The target is an SCP2 domain-containing protein from Actinomycetota, possibly a single domain of a longer chain. Its binding site is a broad, mostly hydrophobic surface formed by helices, strands and loops, with some charged and polar side chains among the nonpolar ones.

Target sequence: MPKYQFLTPEWIEEAKKIREQFDSDAAATPHVVRMNQVITEVPFGDGTVEAHMDTTSGEVKMDLGHLESPDLTVTIDYVTAKAIIVEGNPQAGMQAFMAGRVKVQGDMTKLMAMQQPVGGQDDTAAKVAAAIQEITE

The starting design is a 66-residue minibinder with two helices: SLSSKDLRKILKIFYDISADIAKKAAKEIEKSKGGKSKEEKKRIAAIIRLAILTAFQILFILQNNQ

Backbone model:
């Protein structure tokens, strides 16, 4: 099975094909939110990357920079992000939370509401994740 | 040149992957025998999930905004 480097255009195209196999009738946009995001201690640029996601219009908008009035602001450091994403280390997230390197500020009701499944079966996320891992190097 | 439909699908992928990783993290949180309530453990897992989602999204933006 060919493998693709994470987040390259080739990886994106294969990941989309995989996700299409699991599409339910829920073509719905994931939860409605205005979310600011920051990765800290990045080993390039000025060390911080700010981004946002805004789904309130019904379209998914994702770009660099911060919104003026977000519902939530989410912080993670770069080393923790790599440990979780690349190494699949579930303990790294807890360790980073205890150290204050992973946090969420803002509307905690919205945080908890976002944990509801988006139109899928209980095991859809696990099946998608496993299939994506098989194509990722 | 990603369409709005493509961005929605990419976000669903990130939601699925982050949910799976957070579920595994929740098992590690449950193994923690500290005095944290069930509600605290759920909140911590939710925080970790959104942090993972943030990482995916920012790395995706950086990779595709050249």
């Amino acid at each position: 099975m060919p493998k693709y480097q994470f987040l390259t255009p080739e990886w994106i195209e294969e990941a989309k094909k995989i996700r299409e196999q699991f599409d339910s009738d829920a073509a719905a946009t994931p939860h409605v939110v205005r979310m600011n995001q920051v990765i800290t201690e990045v080993p390039f640029g000025d060390g911080t990357v700010e981004a946002h996601m805004d789904t309130t219009s019904g379209e998914v908008k994702m770009d660099l920079g911060h919104l003026e009035s977000p519902d939530l602001t989410v912080t993670i450091d770069y080393v923790t992000a790599k440990a979780i994403i690349v190494e699949g280390n579930p303990q790294a997230g807890m360790q980073a939370f205890m150290a204050g390197r992973v946090k969420v500020q803002g509307d905690m009701t919205k945080l908890m509401a976002m944990q509801q499944p988006v139109g899928g079966q209980d095991d859809t996320a696990a099946k998608v994740a496993a299939a994506i891992q098989e194509i990722t190097e | 040149s990603l369409s709005s439909k493509d961005l929605r699908k990419i976000l669903k992928i990130f939601y699925d992957i982050s949910a799976d990783i957070a579920k595994k993290a929740a098992k590690e949180i449950e193994k923690s025998k500290g005095g944290k309530s069930k509600e605290e453990k759920k909140r911590i897992a939710a925080i970790i999930r959104l942090a993972i989602l943030t990482a995916f999204q920012i790395l995706f933006i950086l990779q595709n905004n050249q």

All structures and binding outcomes here are computed predictions, not laboratory measurements.

The binder's first helix runs past target Ile12, Lys16, Arg19 and Val60. Its second helix meets strand residues such as target Gln37, Val49 and Val102. Each variant is made from the best design so far, called the template, and compared with it.

D16M with A46L is evaluated for its effect on predicted binding, and the call is strongly unfavorable. In the first helix, binder Asp16 forms a salt bridge with target Arg19. Methionine still touches target Ala125 and Val128 but has no charge to offer the arginine. In the second helix, binder Leu46 meets the same target residues as alanine did: Leu111, Met112 and Gln115. The lost charge pair is a plausible cause, though the bulkier leucine may contribute. The template stays.

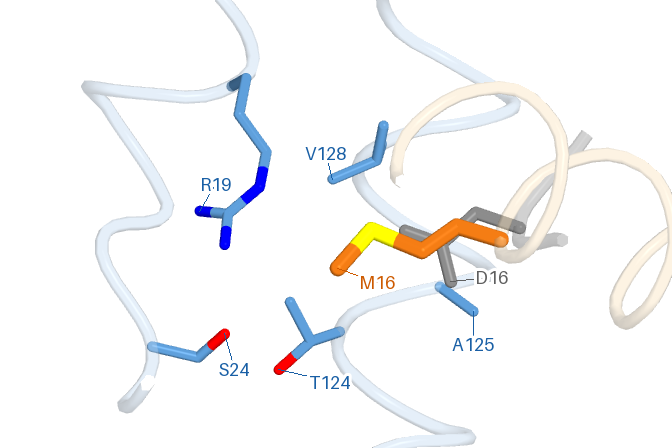
D16M beside target Arg19, Ala125 and Val128, with the old side chain gray, the new one orange and target residues blue. Dashes in these pictures mark polar contacts in a single prediction; the discussion ignores those that don't recur across predictions.

Introduce S32E and K42E, and what you get is no real shift in predicted binding. In the binder's loop, Glu32 reaches target Met94, where serine had no lasting contact. Binder position 42 only grazes target Met112 with either charge. Both positions appear peripheral, and neither change is kept.

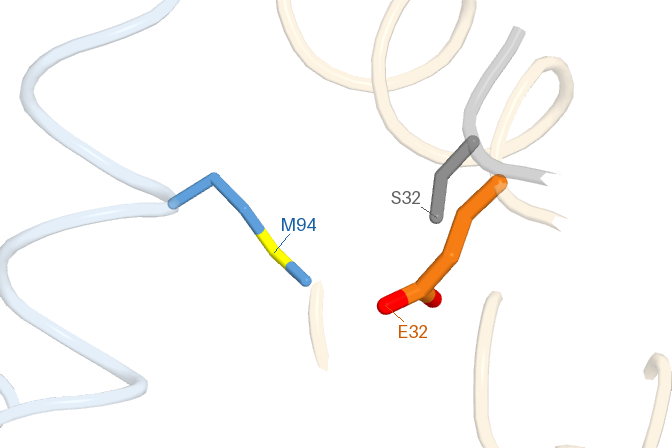
S32E beside target Met94.

The variant with I17R and L50M behaves in the model as a severely compromised binder. Binder Ile17 rests against target Ile132. Arginine keeps that contact and adds hydrogen bonds to target Gln133 and the backbone of Ile85. Binder Met50 retains leucine's target partners, Met35, Val74, Leu111 and Met114. A charge in nonpolar surroundings may cost more than the new bonds repay, or the flexible methionine may fit less well. Both changes are dropped.

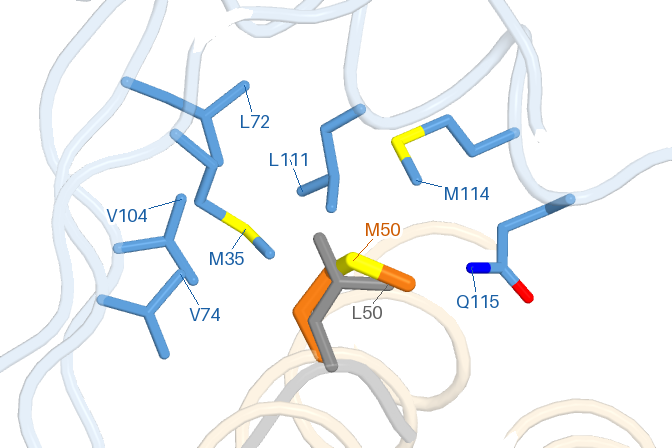
L50M among target Met35, Val74, Leu111 and Met114.

With K9H and F60L, the predicted grip on the target loosens. Binder Lys9 lies along target Lys16 and Arg19 and forms a salt bridge with Glu20, while histidine keeps only a simple contact with that glutamate. Binder Phe60 sits against target Ile12 and Met62, which the smaller leucine hardly reaches. Either loss could explain the decline, and the template stands.

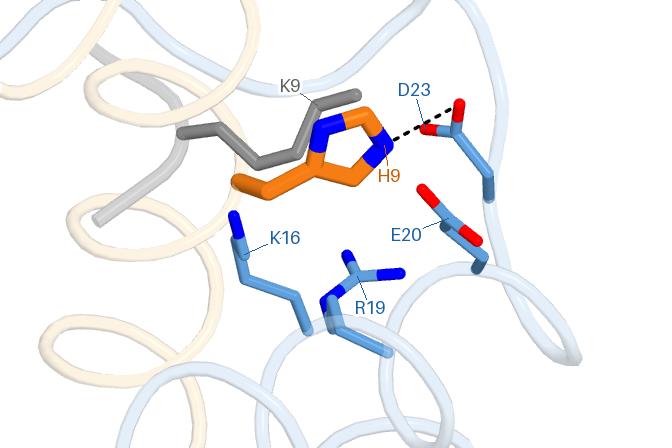
K9H near target Lys16, Arg19 and Glu20.

For L11D with I52V, the call on predicted binding is neutral. Binder Leu11 contacts target Pro30, Met53 and Val60. Aspartate gives up the first two but hydrogen-bonds to the backbone of target Met62, which may offset the lost nonpolar packing. Binder Val52, though shorter than isoleucine, still reaches target Ile84. Neither change carries forward.

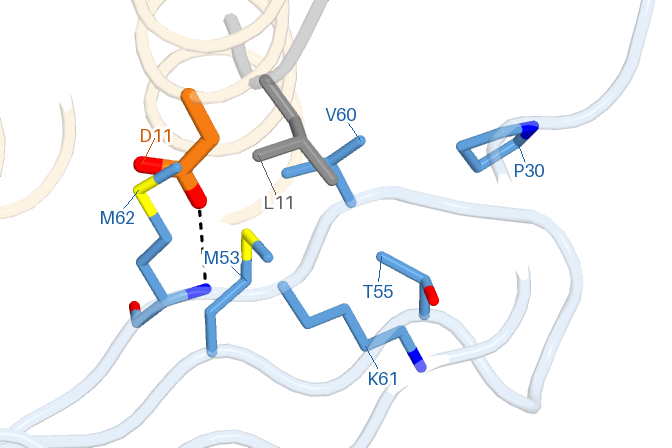
L11D with target Pro30, Met53, Val60 and Met62.

Introduce I21L and A25V, and the result is an improvement in predicted binding. Both lie in the binder's first helix. Binder Ala25 only brushes target Pro90, whereas valine settles against it, and neighboring binder Lys24 gains the same partner. Binder Leu21 has less contact with target Ile84 than isoleucine had. Better coverage of the nonpolar proline ring is a reasonable explanation, although neither change is tested alone. This variant becomes the template.

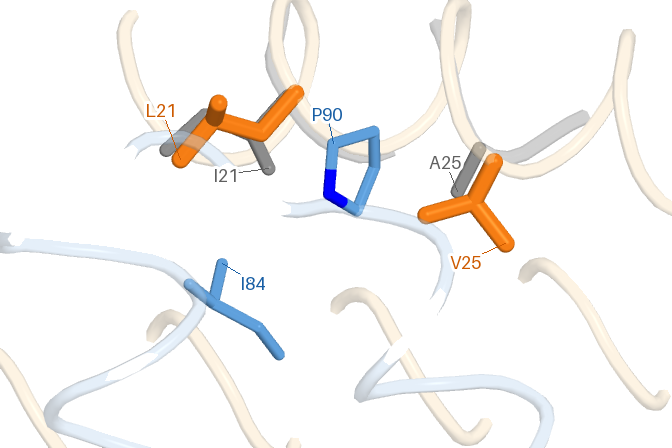
I21L and A25V beside target Ile84 and Pro90.

The variant carrying R8L and F14Y is modelled as a much poorer binder. Binder Leu8 touches target Pro30 and Val60 just as arginine did, and binder Tyr14 keeps phenylalanine's contact with target Leu7. These contacts do not explain the drop. Removing a charge or placing a hydroxyl in a nonpolar spot could matter, but that is conjecture. The template is unchanged.

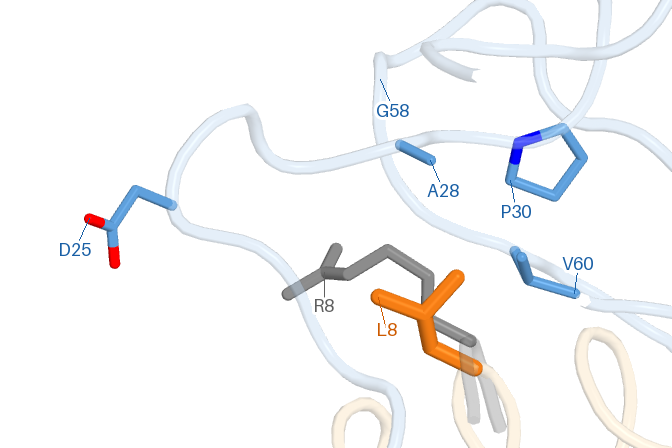
R8L near target Pro30, Gly58 and Val60.

The computed grip of the R8H and L62Q variant loosens sharply. Binder His8 loses arginine's contact with target Pro30 but hydrogen-bonds to the backbone of target Val60. Near the end of the second helix, binder Leu62 covers target Phe44 and Val49, while glutamine reaches only the phenylalanine. A polar amide seems ill suited to this oily patch, though the histidine may share the blame. Neither is kept.

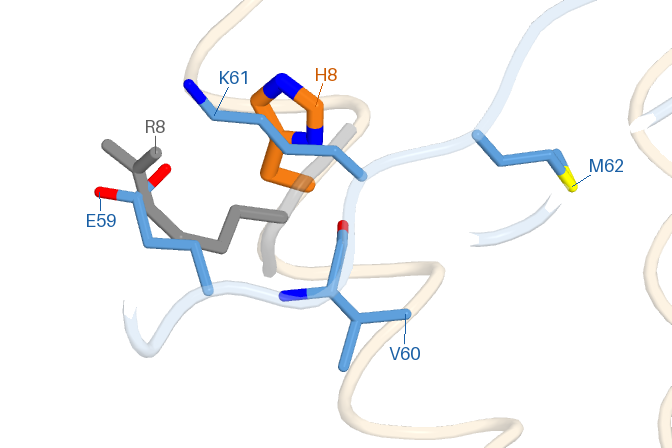
R8H beside target Glu59, Val60 and Lys61, with the old binder laid onto the new pose.

E28Q with F56Y is evaluated, and the prediction is unfavorable. Binder Glu28 hydrogen-bonds to target Gln91, whereas glutamine loses that bond and lies against target Pro90. Binder Tyr56 keeps phenylalanine's target partners, Phe6 and Ile85, but brings a hydroxyl into their nonpolar neighborhood. The cost could come from the missing bond, the added polarity or both. The template stays.

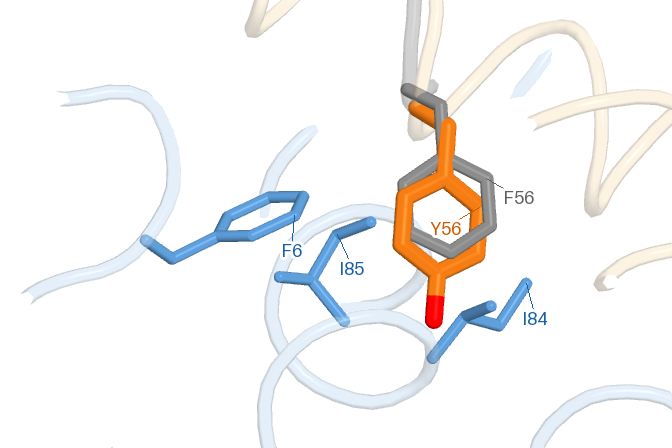
F56Y with target Phe6, Ile84 and Ile85.

Introduce D16F and A51I, and what follows is a steep decline in predicted binding. In the template, binder Asp16 pairs with target Arg19, and binder Ala51 fits against target Ile76 and Val102. The variant cannot be placed reliably on the target, so its contacts are unknown. Phenylalanine cannot form the salt bridge, echoing D16M, and isoleucine may be too large for the space at binder position 51. Both are discarded.

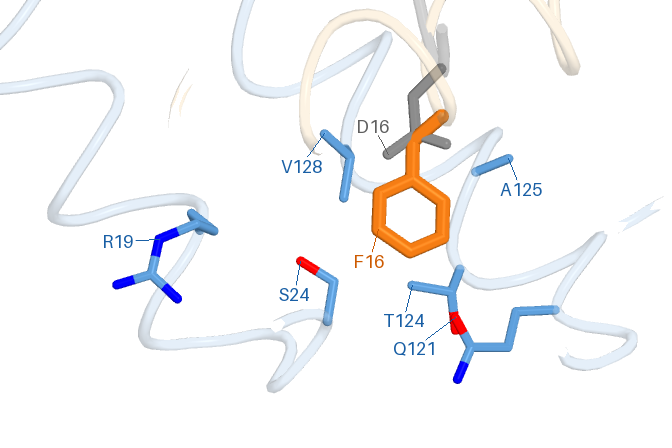
D16F with target Arg19, Ala125 and Val128.

The variant with R43Y and Q57M behaves as a binder predicted to match the template. Binder Arg43 touches target Met112, and tyrosine extends this to target Met108 and Leu111. Binder Gln57 hydrogen-bonds to target Gln37 and the backbone of His52, while methionine simply lies against target Gln37, Met53 and Met62. Added packing may balance the lost bonds. Neither change is adopted.

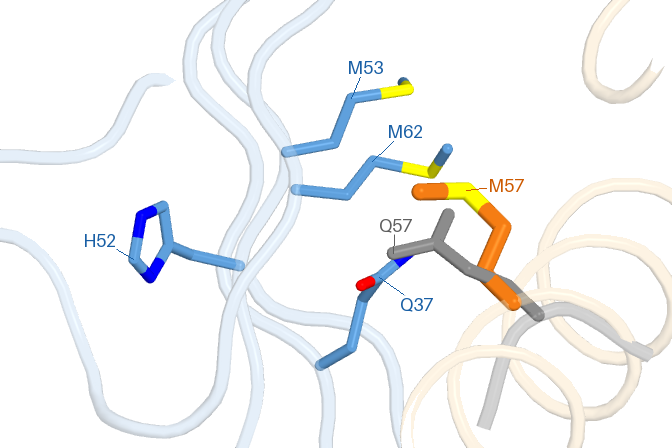
Q57M among target Gln37, His52, Met53 and Met62.

With K12Q and A51G, the modelled grip on the target tightens. Binder Gln12 stays against target Arg19 and loses lysine's contact with target Ala28. Binder Gly51 only skims target Val74 and Ile76, where alanine pressed against Ile76 and Val102. Reduced contact does not itself explain a gain. Glycine might let the second helix settle more comfortably on the target's strands, or glutamine might ease repulsion from the arginine. Nearby, binder Lys9 switches its salt bridge from target Glu20 to Asp23. Both changes enter the template.

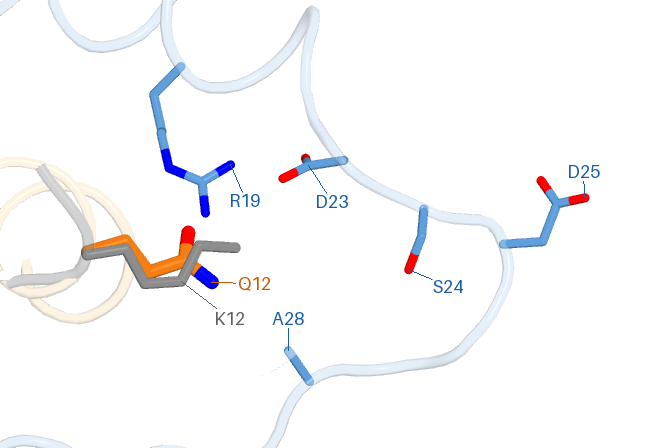
K12Q near target Arg19, Asp23 and Ala28.

For I17Q with L59A, the call on computed binding is strongly unfavorable. Binder Gln17 keeps isoleucine's target neighbors, Ala129 and Ile132, and binder position 59 makes only glancing contact as either leucine or alanine. The contacts say little about the cause. Together with I17R, the result suggests that position 17 prefers a nonpolar side chain, though neither variant isolates it. The template stands.

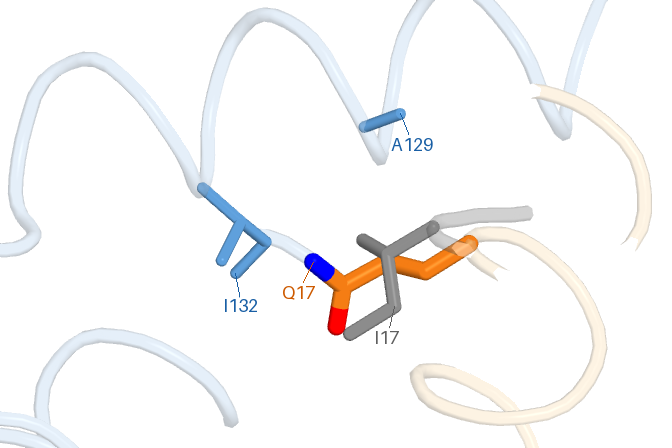
I17Q beside target Ala129 and Ile132.

Introduce K36H and I58F, and predicted binding falls a long way. In the binder's loop, histidine loses the contact that Lys36 makes with target Met94. Binder Ile58 nestles among target Gln37, Val38, Ile39, Val49 and Ala51. Phenylalanine keeps only Ile39 and Val49 of these and reaches target Tyr78. The rigid ring may fit this strand surface worse than a compact branched chain, although the loop change could also count. Both are dropped.

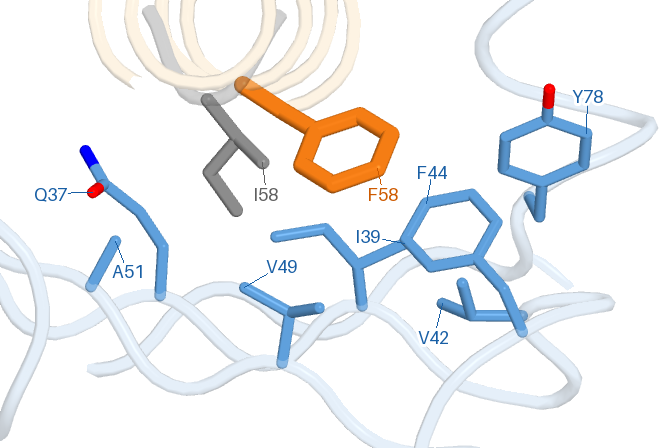
I58F among target Gln37, Ile39, Val49, Ala51 and Tyr78.

The variant carrying L2F and Y15W is modelled as roughly equivalent to the template. Near the binder's N-terminus, Phe2 finds target Ile12, where leucine had no stable partner. Binder Trp15 keeps tyrosine's contacts with target His31 and Met114 but loses Val118. The extra aromatic bulk brings no evident net benefit and is not retained.

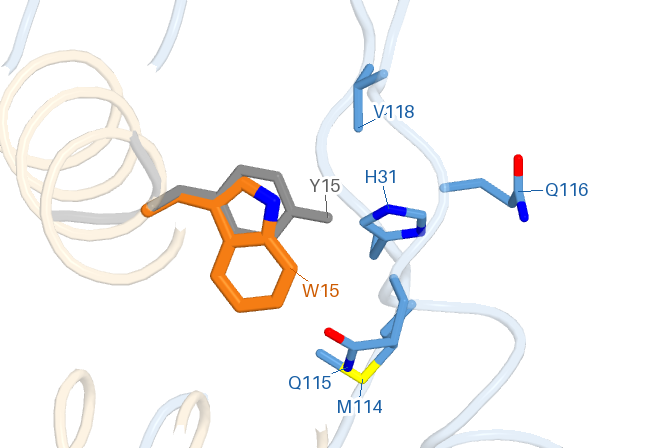
Y15W near target His31, Met114 and Val118.

The predicted grip of the R8N and Q12K variant neither tightens nor loosens. Binder Asn8 still touches target Pro30 but loses target Val60 and the hydrogen bond to the Gly58 backbone. The restored binder Lys12 stays beside target Arg19, forms a salt bridge with target Asp23 and hydrogen-bonds to the backbone of target Ala28. Binder Lys9 pairs again with target Glu20. Arginine thus seems dispensable at binder position 8 in this setting. The result also hints that A51G mattered more than K12Q in their shared gain, although the present changes could be cancelling each other. The template stays.

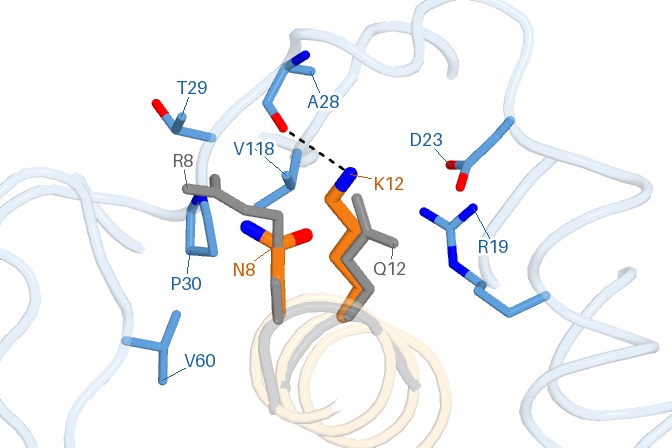
Q12K and R8N with target Arg19, Asp23, Ala28, Pro30 and Val60.

The best design overall carries I21L, A25V, K12Q and A51G. It is predicted to bind far better than the starting design, and its interface is modelled with confidence.

Final sequence: SLSSKDLRKILQIFYDISADLAKKVAKEIEKSKGGKSKEEKKRIAAIIRLGILTAFQILFILQNNQ

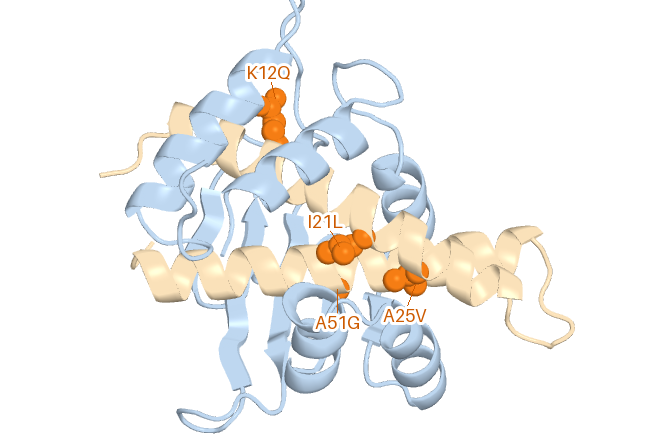
The whole final complex, with the target pale blue, the binder pale orange and the side chains that differ from the start as orange spheres.

The predictions favor a binder with a closely fitted hydrophobic face and a few well-placed polar groups. Because the changes come in pairs, preferences at single positions remain inferences. On the second helix, binder Ile47, Leu50, Ile58 and Ile61 cover the target's strands. Binder Phe56 meets target Phe6 and Ile85, binder Phe60 meets target Ile12 and Met62, and binder Leu62 meets target Phe44 and Val49. Binder position 51 appears best kept very small.

On the first helix, the predictions favor binder Asp16 opposite target Arg19, nonpolar Ile17 against target Ile132, Lys9 within reach of target Glu20 or Asp23, and Glu28 near target Gln91. They also favor binder Leu21 together with Val25, which covers target Pro90. Binder positions 2, 11, 12, 15, 32, 42, 43, 52 and 57 tolerate the alternatives tried. The changes to avoid, on these predictions, are removing the acid at binder position 16, adding polarity at 14, 17, 56 or 62, shrinking 60 and enlarging 51 or 58.